Designing a minibinder against ribosome-binding factor A

This site on ribosome-binding factor A from Verrucomicrobiota poses a problem of mixed chemistry: nonpolar and charged side chains lie side by side across helices, strands and loops, and a binder must fit among them. Here, variants of a helical, 78-residue minibinder are each compared with the incumbent, the best design so far. All structures and rankings come from computational prediction, and none has been measured.

Target sequence: MGQRTQRVNELVKREISNYLHIRYRSECVRWTITSVDVSPDLRNGTVAYSVLGDETHFREAAAFFRKKVGEIRKEVGRHVVLKYSPKLRFVRDEGIERGNRVIEILEGLPETTEKDSDEFSDPNSELFQDNAP

Starting binder sequence: SFRIRRAIRKLRKLLRKLRAKARAGEPFTLAEIKELFQLLNEALRILDAGEGSPQDRDELINMVHEGNQYMVIKEKAQ

Predicted complex (target, then binder):
């Protein structure tokens, strides 16, 4: 039971990701399909995605998926042969986008690491540790 | 240009490390995620500027796709 559904989820996820990478390569560099959850009856699928960037980039991704969902469903149906072609719904992966937001929070918060005078300047970055001119 | 090849080199090194850690089931450190975020943003700026040969651009795009997957922090609840 769970094994069949899990395999369908993986196949659909892979096919959506591959289609976007081939057809919409430049548009999708900021987006990652993070999970797919196809219902047990194969009639519906929820596709979660994450976005590298700010809310403007998220809104662009959401608009793209809303506009292209029918095209993507059709392409998935061509390559992933299922008893039914699931109706797709693209949703923001809030749990997964935490990575982008954790970094934004850390960029605004972390200053407790004293002694680290220069993050871009590695004090012992020189292979020989000599200050050549 | 130098920028795209330099970005490719830096991303390749970091992605190789993260890939090995992911295969070993090891978590990424905050420093690794921060570096990845910085390199991905630089890569996106280079791609937006239209720099590099088609071959270099394609390689950088593939690296951004892999890196973005690592930016997805999965909970250790399992």
């Amino acid at each position: 039971m769970g094994q069949r559904t899990q395999r369908v989820n993986e196949l659909v996820k892979r096919e959506i990701s591959n289609y976007l990478h081939i057809r919409y390569r430049s548009e999708c560099v900021r987006w990652t399909i993070t999970s797919v959850d196809v219902s047990p009856d194969l009639r519906n699928g929820t596709v979660a995605y994450s976005v590298l960037g700010d809310e403007t980039h998220f809104r662009e991704a959401a608009a793209f998926f809303r506009k292209k969902v029918g095209e993507i469903r059709k392409e998935v149906g061509r390559h992933v042969v299922l008893k039914y072609s699931p109706k797709l719904r693209f949703v923001r992966d809030e749990g997964i986008e935490r990575g982008n937001r954790v970094i934004e929070i850390l960029e605004g918060l972390p200053e407790t690491t004293e002694k680290d005078s220069d993050e871009f300047s590695d004090p012992n970055s020189e292979l020989f540790q000599d200050n050549a001119p | 240009s130098f920028r795209i090849r330099r970005a490719i080199r830096k991303l390749r090194k970091l992605l190789r490390k993260l890939r090995a850690k992911a295969r070993a089931g090891e978590p990424f450190t905050l420093a690794e995620i921060k570096e990845l975020f910085q390199l991905l943003n630089e890569a996106l700026r280079i791609l937006d500027a239209g720099e590099g040969s088609p071959q270099d651009r394609d390689e950088l795009i593939n690296m951004v796709h892999e890196g973005n997957q690592y930016m997805v922090i999965k909970e250790k609840a399992q």

The first candidate carries N62D in the binder's third helix, where the asparagine hydrogen-bonds to target H21. It ranks about level with the starting design, which is retained. The binder shifts and the aspartate finds no steady partner, so its charge apparently adds little in this arrangement.

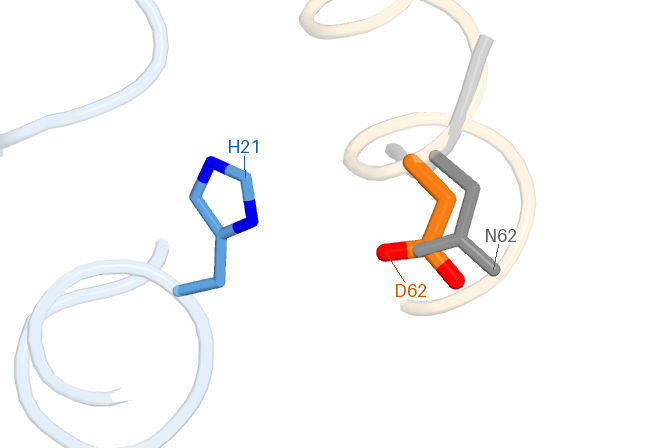
N62D beside target H21, with the old side chain in gray, the new one in orange and the target in blue. Throughout, dashed lines are the polar contacts of just the one model drawn; the text goes by what most predictions agree on, which may be fewer bonds.

V64E replaces a third-helix valine that rests against target V29. The candidate ranks worse and is set aside. No reliable bound arrangement is predicted, but a plausible cause is the cost of stripping water from a carboxylate beside a nonpolar side chain.

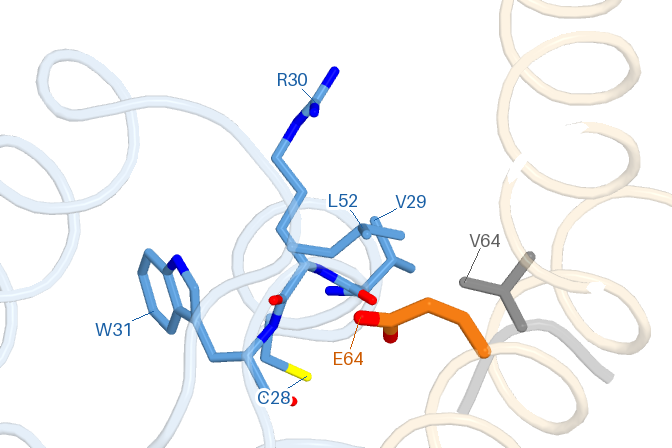
V64E overlaid on the earlier pose, near target C28, V29, R30, W31 and L52.

Farther along that helix, M71L alters a methionine that only grazes target I96, N100 and I103. It ranks better and becomes the incumbent. Leucine settles against target I96; as the binder moves, its F37 reaches target G99 and its K34 loses a salt bridge to target E107. The less flexible side chain may seat this region more snugly.

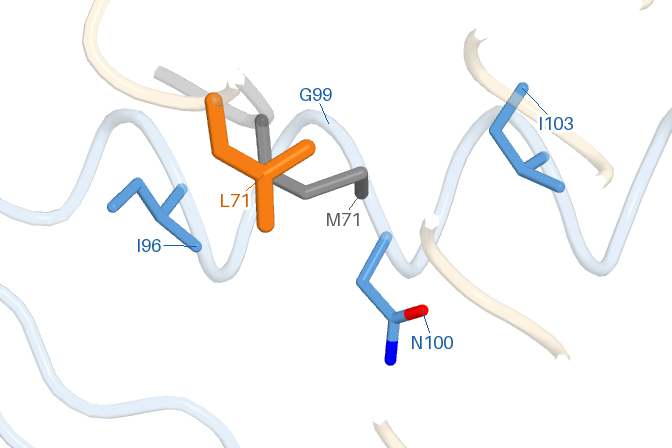
M71L with target I96, G99, N100 and I103.

F37Y/L44F/L71I changes that leucine, which touches target I96, along with two second-helix residues. Binder F37 lies against target L52, I96, G99, N100 and I103, and binder L44 against target V29, R30 and L52. The combination ranks far worse and is dropped. Its placement is too uncertain to interpret; the added hydroxyl, larger ring or altered branching could each disturb the packing.

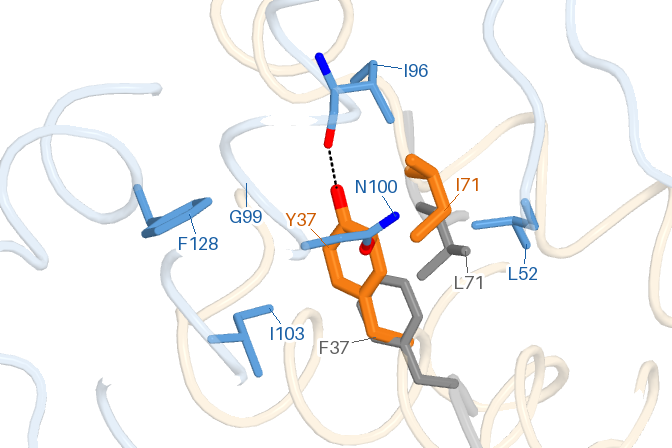
F37Y and L71I among target L52, I96, G99, N100 and I103.

N62D is now made on the M71L background, where the asparagine hydrogen-bonds to target R25. It ranks far better and is carried forward. In a shifted pose, the aspartate forms a salt bridge with target R25 and a hydrogen bond to target H21, although binder H65 loses its bond to the target backbone. The same mutation was neutral earlier, which suggests that M71L positions the helix where the charge can be used.

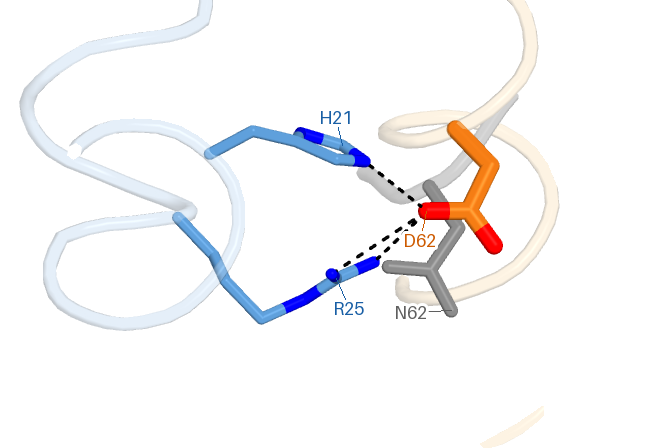
N62D with target H21 and R25.

V72Y puts an aromatic ring in place of a third-helix valine touching target T34. The result ranks far worse, so valine stays. Tyrosine spreads over target T32, T34, S50 and I96, but binder F37 leaves target I96 and G99, and binder N41 loses its hydrogen bond to target N100. The ring probably makes room for itself at the second helix's expense.

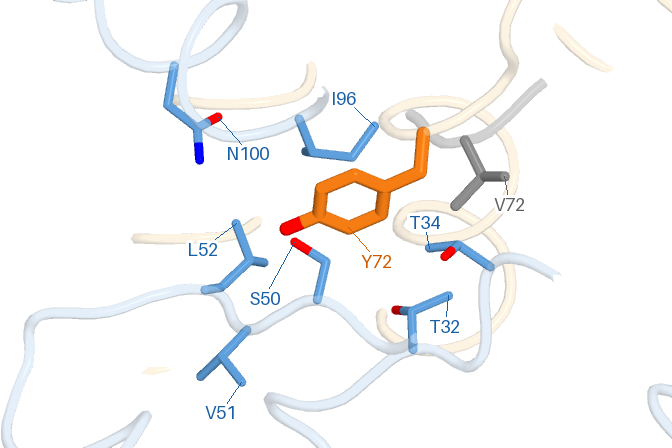
V72Y near target T32, T34, S50 and I96.

E75R reverses a charge near the end of the third helix, where glutamate brushes target G95 and I96. This candidate also ranks far worse and is discarded. The binder moves, leaving arginine only faintly in touch with target T34. Repulsion from nearby target K13 is conceivable, but the contacts do not explain so large a drop.

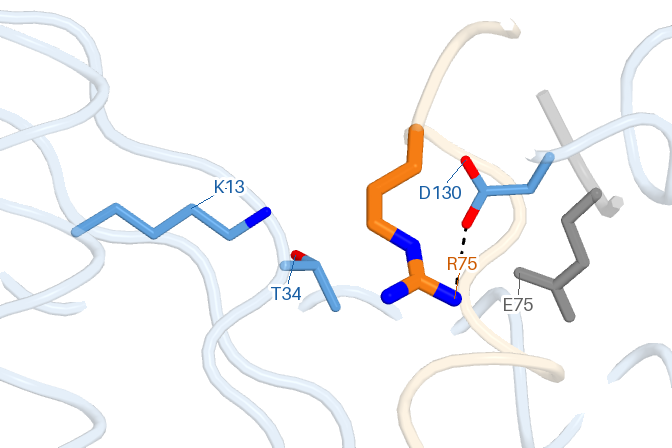
E75R near target K13, T34 and D130, with the old binder overlaid on the new pose.

The neighboring mutation K74W replaces a lysine that scarcely reaches target Q129. Ranking better, it takes over as incumbent. Tryptophan lies against target I103, and the second helix resettles, bringing binder I33 onto target I103, binder K34 onto target L106 and binder F37 onto target E104. Better burial of the target's isoleucine is a likely reason.

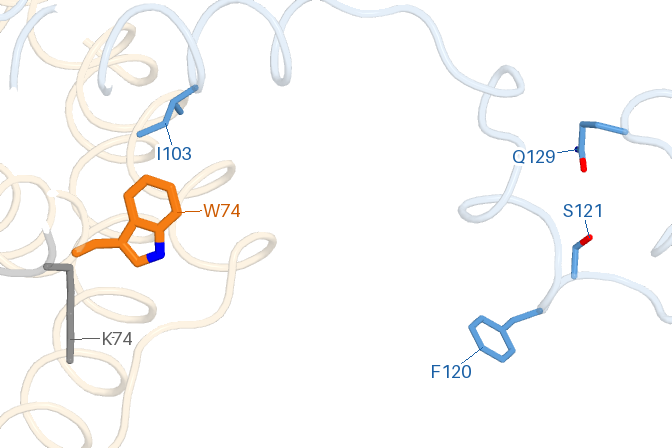
K74W with target I103, F120, S121 and Q129.

N68I removes an asparagine in the middle of the third helix that touches target T32 and hydrogen-bonds to the backbone of target V29. The ranking hardly moves, and the incumbent stands. Isoleucine meets target R30, T32 and L52 in a shifted pose, perhaps trading the hydrogen bond for packing of similar worth.

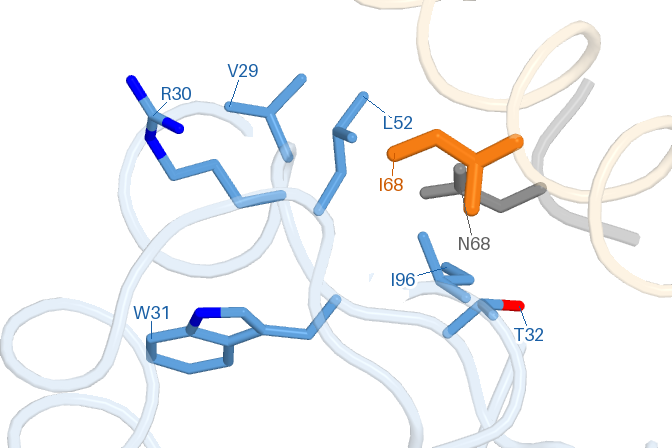
N68I among target V29, R30, W31, T32 and L52.

On the second helix, I33E introduces an acid where isoleucine contacts target I103. It ranks far worse and is not kept. The pose changes and glutamate holds no lasting contact, consistent with a nonpolar patch that offers a charge nothing in return for lost hydration.

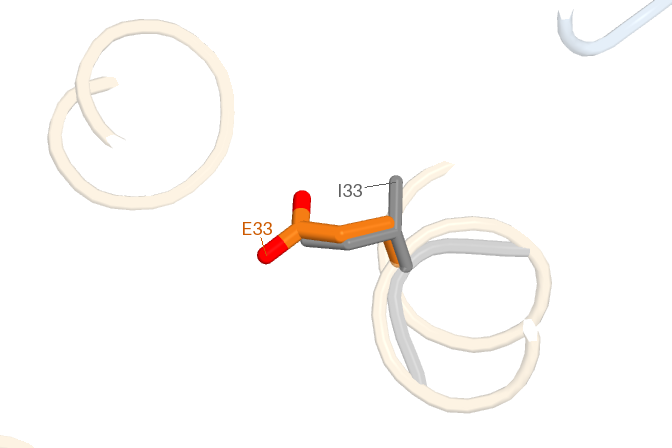
I33E, with the old binder overlaid on the new pose and no target residue close enough to draw.

L47S shortens a second-helix leucine that only skims target V29. The candidate ranks worse, and leucine remains. Serine makes no stable contact and the binder shifts. So marginal a contact hardly explains the result; leucine may also support the binder's own fold, and it favors a helix more than serine does.

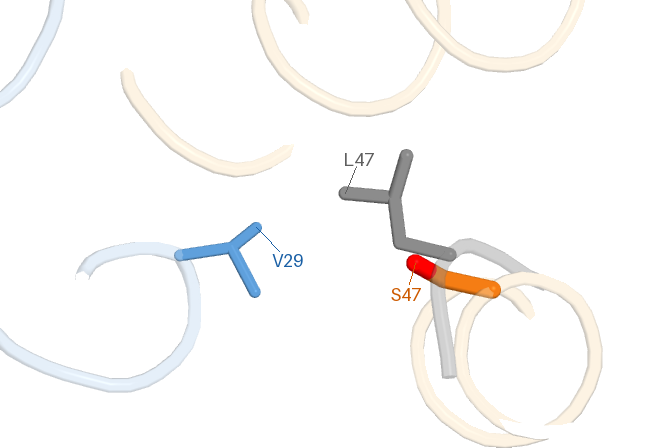
L47S beside target V29.

F37W/Q38S/E75I spans both interface helices. In the incumbent, F37 touches target L52, N100, I103, E104 and E107, Q38 touches target E107, and E75 touches target I96 and G99. The set ranks better, and all three mutations are adopted. Tryptophan and serine keep their predecessors' partners, while isoleucine extends to target N100 and I103, and binder V72 and K76 close onto target I96. Fuller nonpolar coverage of this target helix probably helps, though no single mutation can be credited.

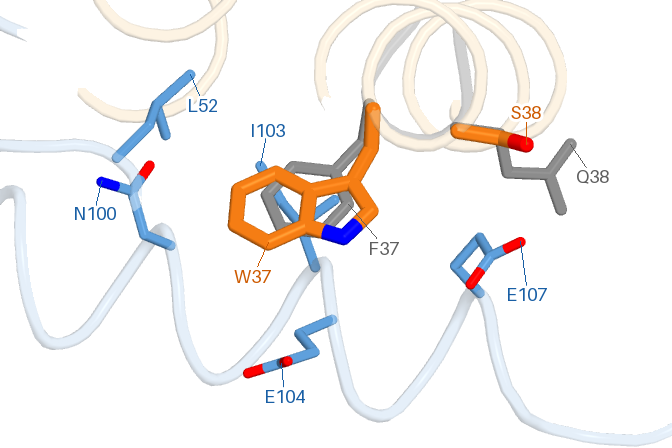
F37W and Q38S with target L52, N100, I103, E104 and E107.

Next comes L44K/Q69G/K76V. Binder L44 sits against target V29, R30 and L52, and binder Q69 grazes target S17 and T32. Binder K76, close to the like charge of target K13, touches target I96 and hydrogen-bonds to the backbone of target T34. This candidate ranks far worse and is rejected. The new lysine lies against positively charged target R30, glycine has no steady partner, and valine hardly reaches target I96. Repulsion, lost contacts and a helix loosened by glycine may all contribute.

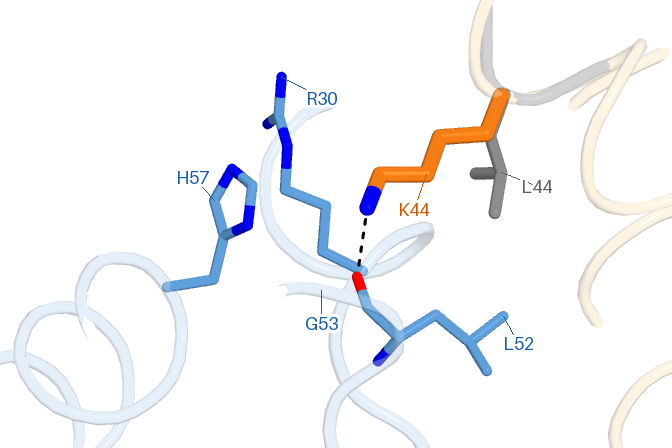
L44K near target R30, L52, G53 and H57, with the old binder overlaid on the new pose.

L71V trims a leucine that by now rests on target L52. It ranks about the same, leaving the incumbent in place. Valine only brushes target N100 and I103, while binder W37 gains a hydrogen bond to target E104. With larger nonpolar residues now around it, position 71 may carry little of the interface.

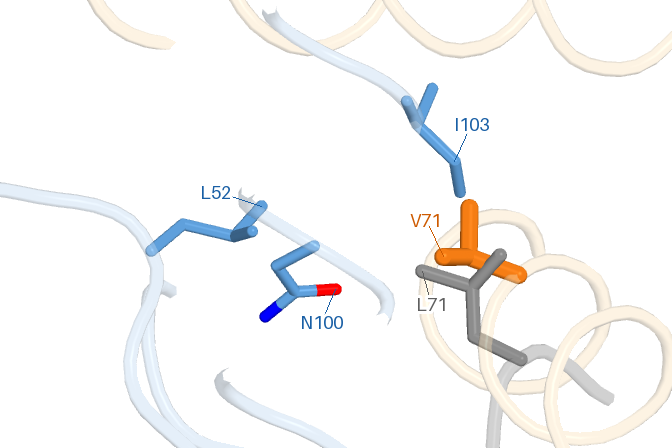
L71V with target L52, N100 and I103.

H65W enlarges a third-helix histidine lying against target H21. Again the ranking is essentially unchanged, and histidine is kept. Tryptophan preserves that contact and adds a hydrogen bond to target S17, which may be worth little more than the bonds to water it replaces.

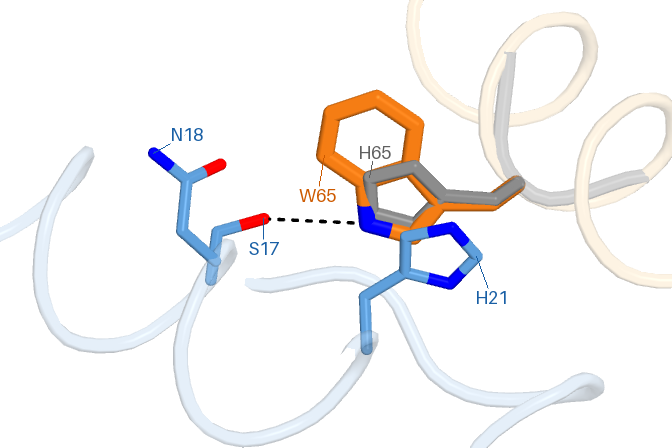
H65W beside target S17, N18 and H21.

I33F/D48T/D58E alters the isoleucine on target I103 and two aspartates: binder D48 forms a salt bridge with target R30, and binder D58 with target R25. Together the mutations rank far worse, and none is retained. Phenylalanine touches target G99 and I103, and glutamate preserves its bridge, but threonine all but loses target R30. Binder W37 also slides off target E104 and E107. The missing charge pair is a reasonable suspect, though this candidate does not isolate it.

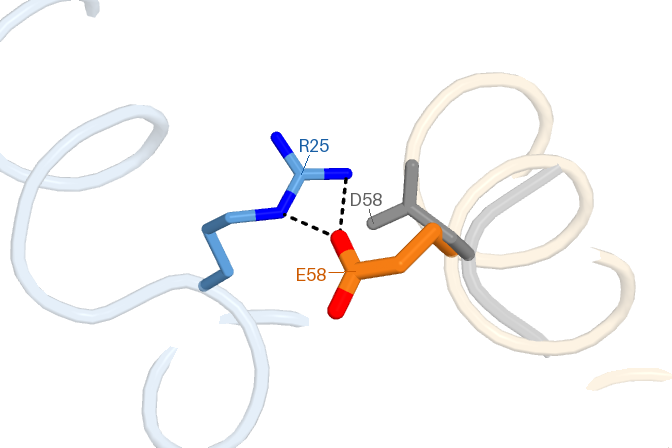
D58E with target R25.

In W37L/H65W/N68K, the outgoing tryptophan covers target L52, N100, I103, E104 and E107, the histidine touches target H21, and the asparagine engages target T32 and the backbone of target V29. The candidate ranks worse than the incumbent, which stays. Lysine hydrogen-bonds to the target backbone at C28, V29 and W31, and the new tryptophan spreads from target L20 to V29. Leucine, however, keeps only target N100, and binder I33 leaves target I103. Losses along the second helix appear to outweigh gains along the third.

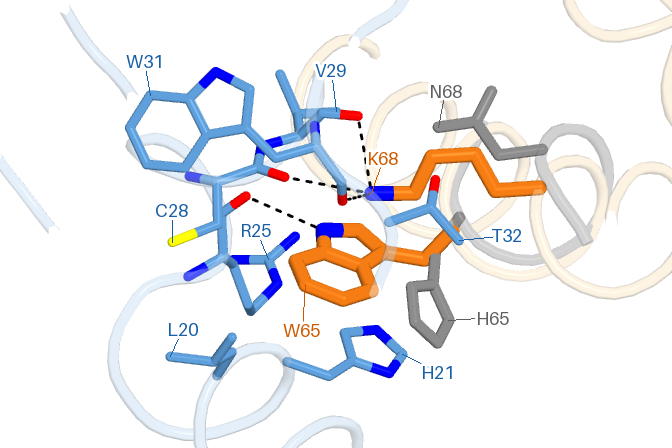
N68K and H65W among target L20, H21, R25, C28, V29, W31 and T32.

N68F replaces the same asparagine, with its bond to the backbone of target V29 and its contact with target T32. It ranks on a par with the incumbent and is not adopted. The ring reaches target R30, W31, T32, S50, V51 and L52, but binder L71 loses target L52 and binder V72 loses target T32. It seems largely to take over surface that its neighbors already covered.

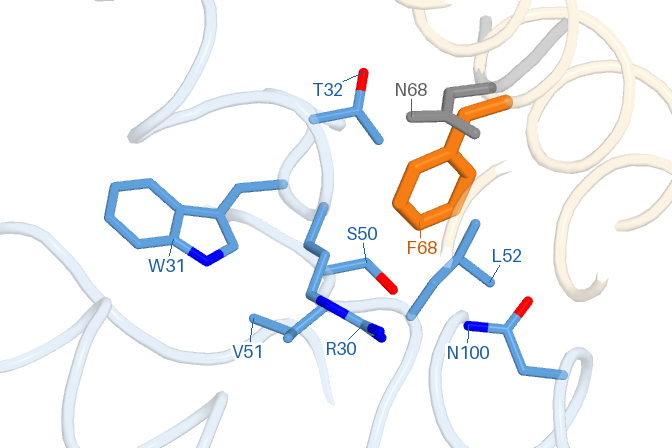
N68F with target R30, W31, T32, S50, V51 and L52.

D48L exchanges the second-helix aspartate paired with target R30 for a nonpolar residue of similar size. It ranks far worse and is set aside. Leucine finds no lasting partner, and the binder shifts. Made alone, this mutation strengthens the inference that the salt bridge matters and that its loss also hurt the combination containing D48T.

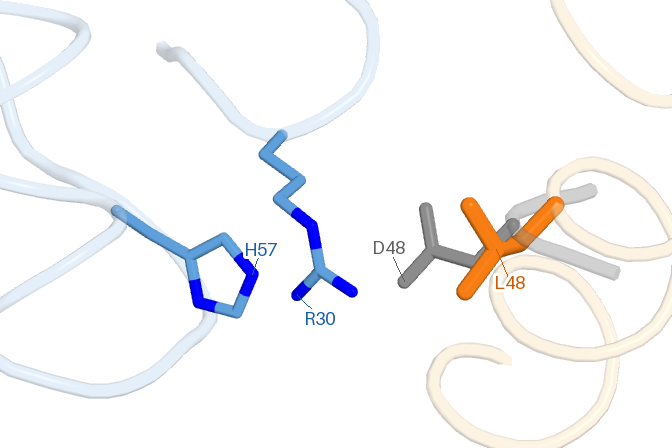
D48L near target R30 and H57.

The best design overall is therefore F37W/Q38S/N62D/M71L/K74W/E75I, which ranks far better than the starting design and has a confidently predicted interface.

Final binder sequence: SFRIRRAIRKLRKLLRKLRAKARAGEPFTLAEIKELWSLLNEALRILDAGEGSPQDRDELIDMVHEGNQYLVIWIKAQ

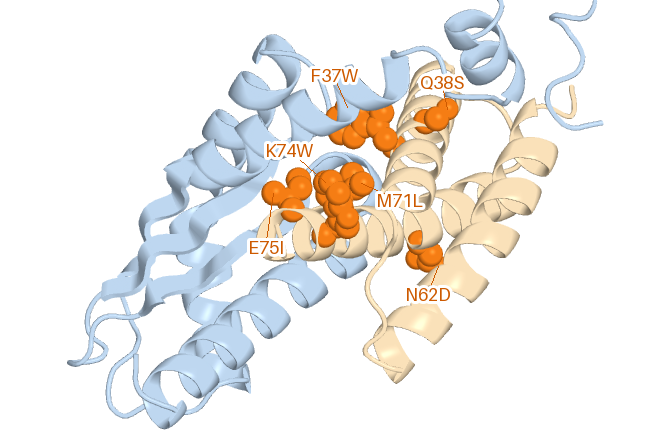
The final complex, with the target in pale blue, the binder in pale orange and the side chains that differ from the start as orange spheres.

The predictions favor a binder that covers the target helix from I96 to E107 with mostly nonpolar side chains. Binder I33 and W74 meet target I103, and single mutations support both. Binder W37 and I75 extend that cover, although they were adopted only together with S38. A second nonpolar patch, around target V29 and L52, is served by aliphatic residues at binder positions 44, 64 and 71, with leucine preferred over serine at nearby position 47.

Beside this patch, the predictions favor acids facing the target's arginines: binder D48 for target R30, and binder D62 for target R25 and H21, provided the pose lets it reach them. Binder D58 also pairs with target R25, but is never varied alone. Binder positions 65 and 68 accept larger hydrophobic residues without benefit, so additional contacts do not by themselves imply stronger predicted binding. The changes to avoid are acids at binder positions 33 and 64, arginine at 75, tyrosine in place of the compact valine at 72, loss of the acid at 48 and, on less direct evidence, lysine at 44 or a smaller, nonaromatic residue at 37.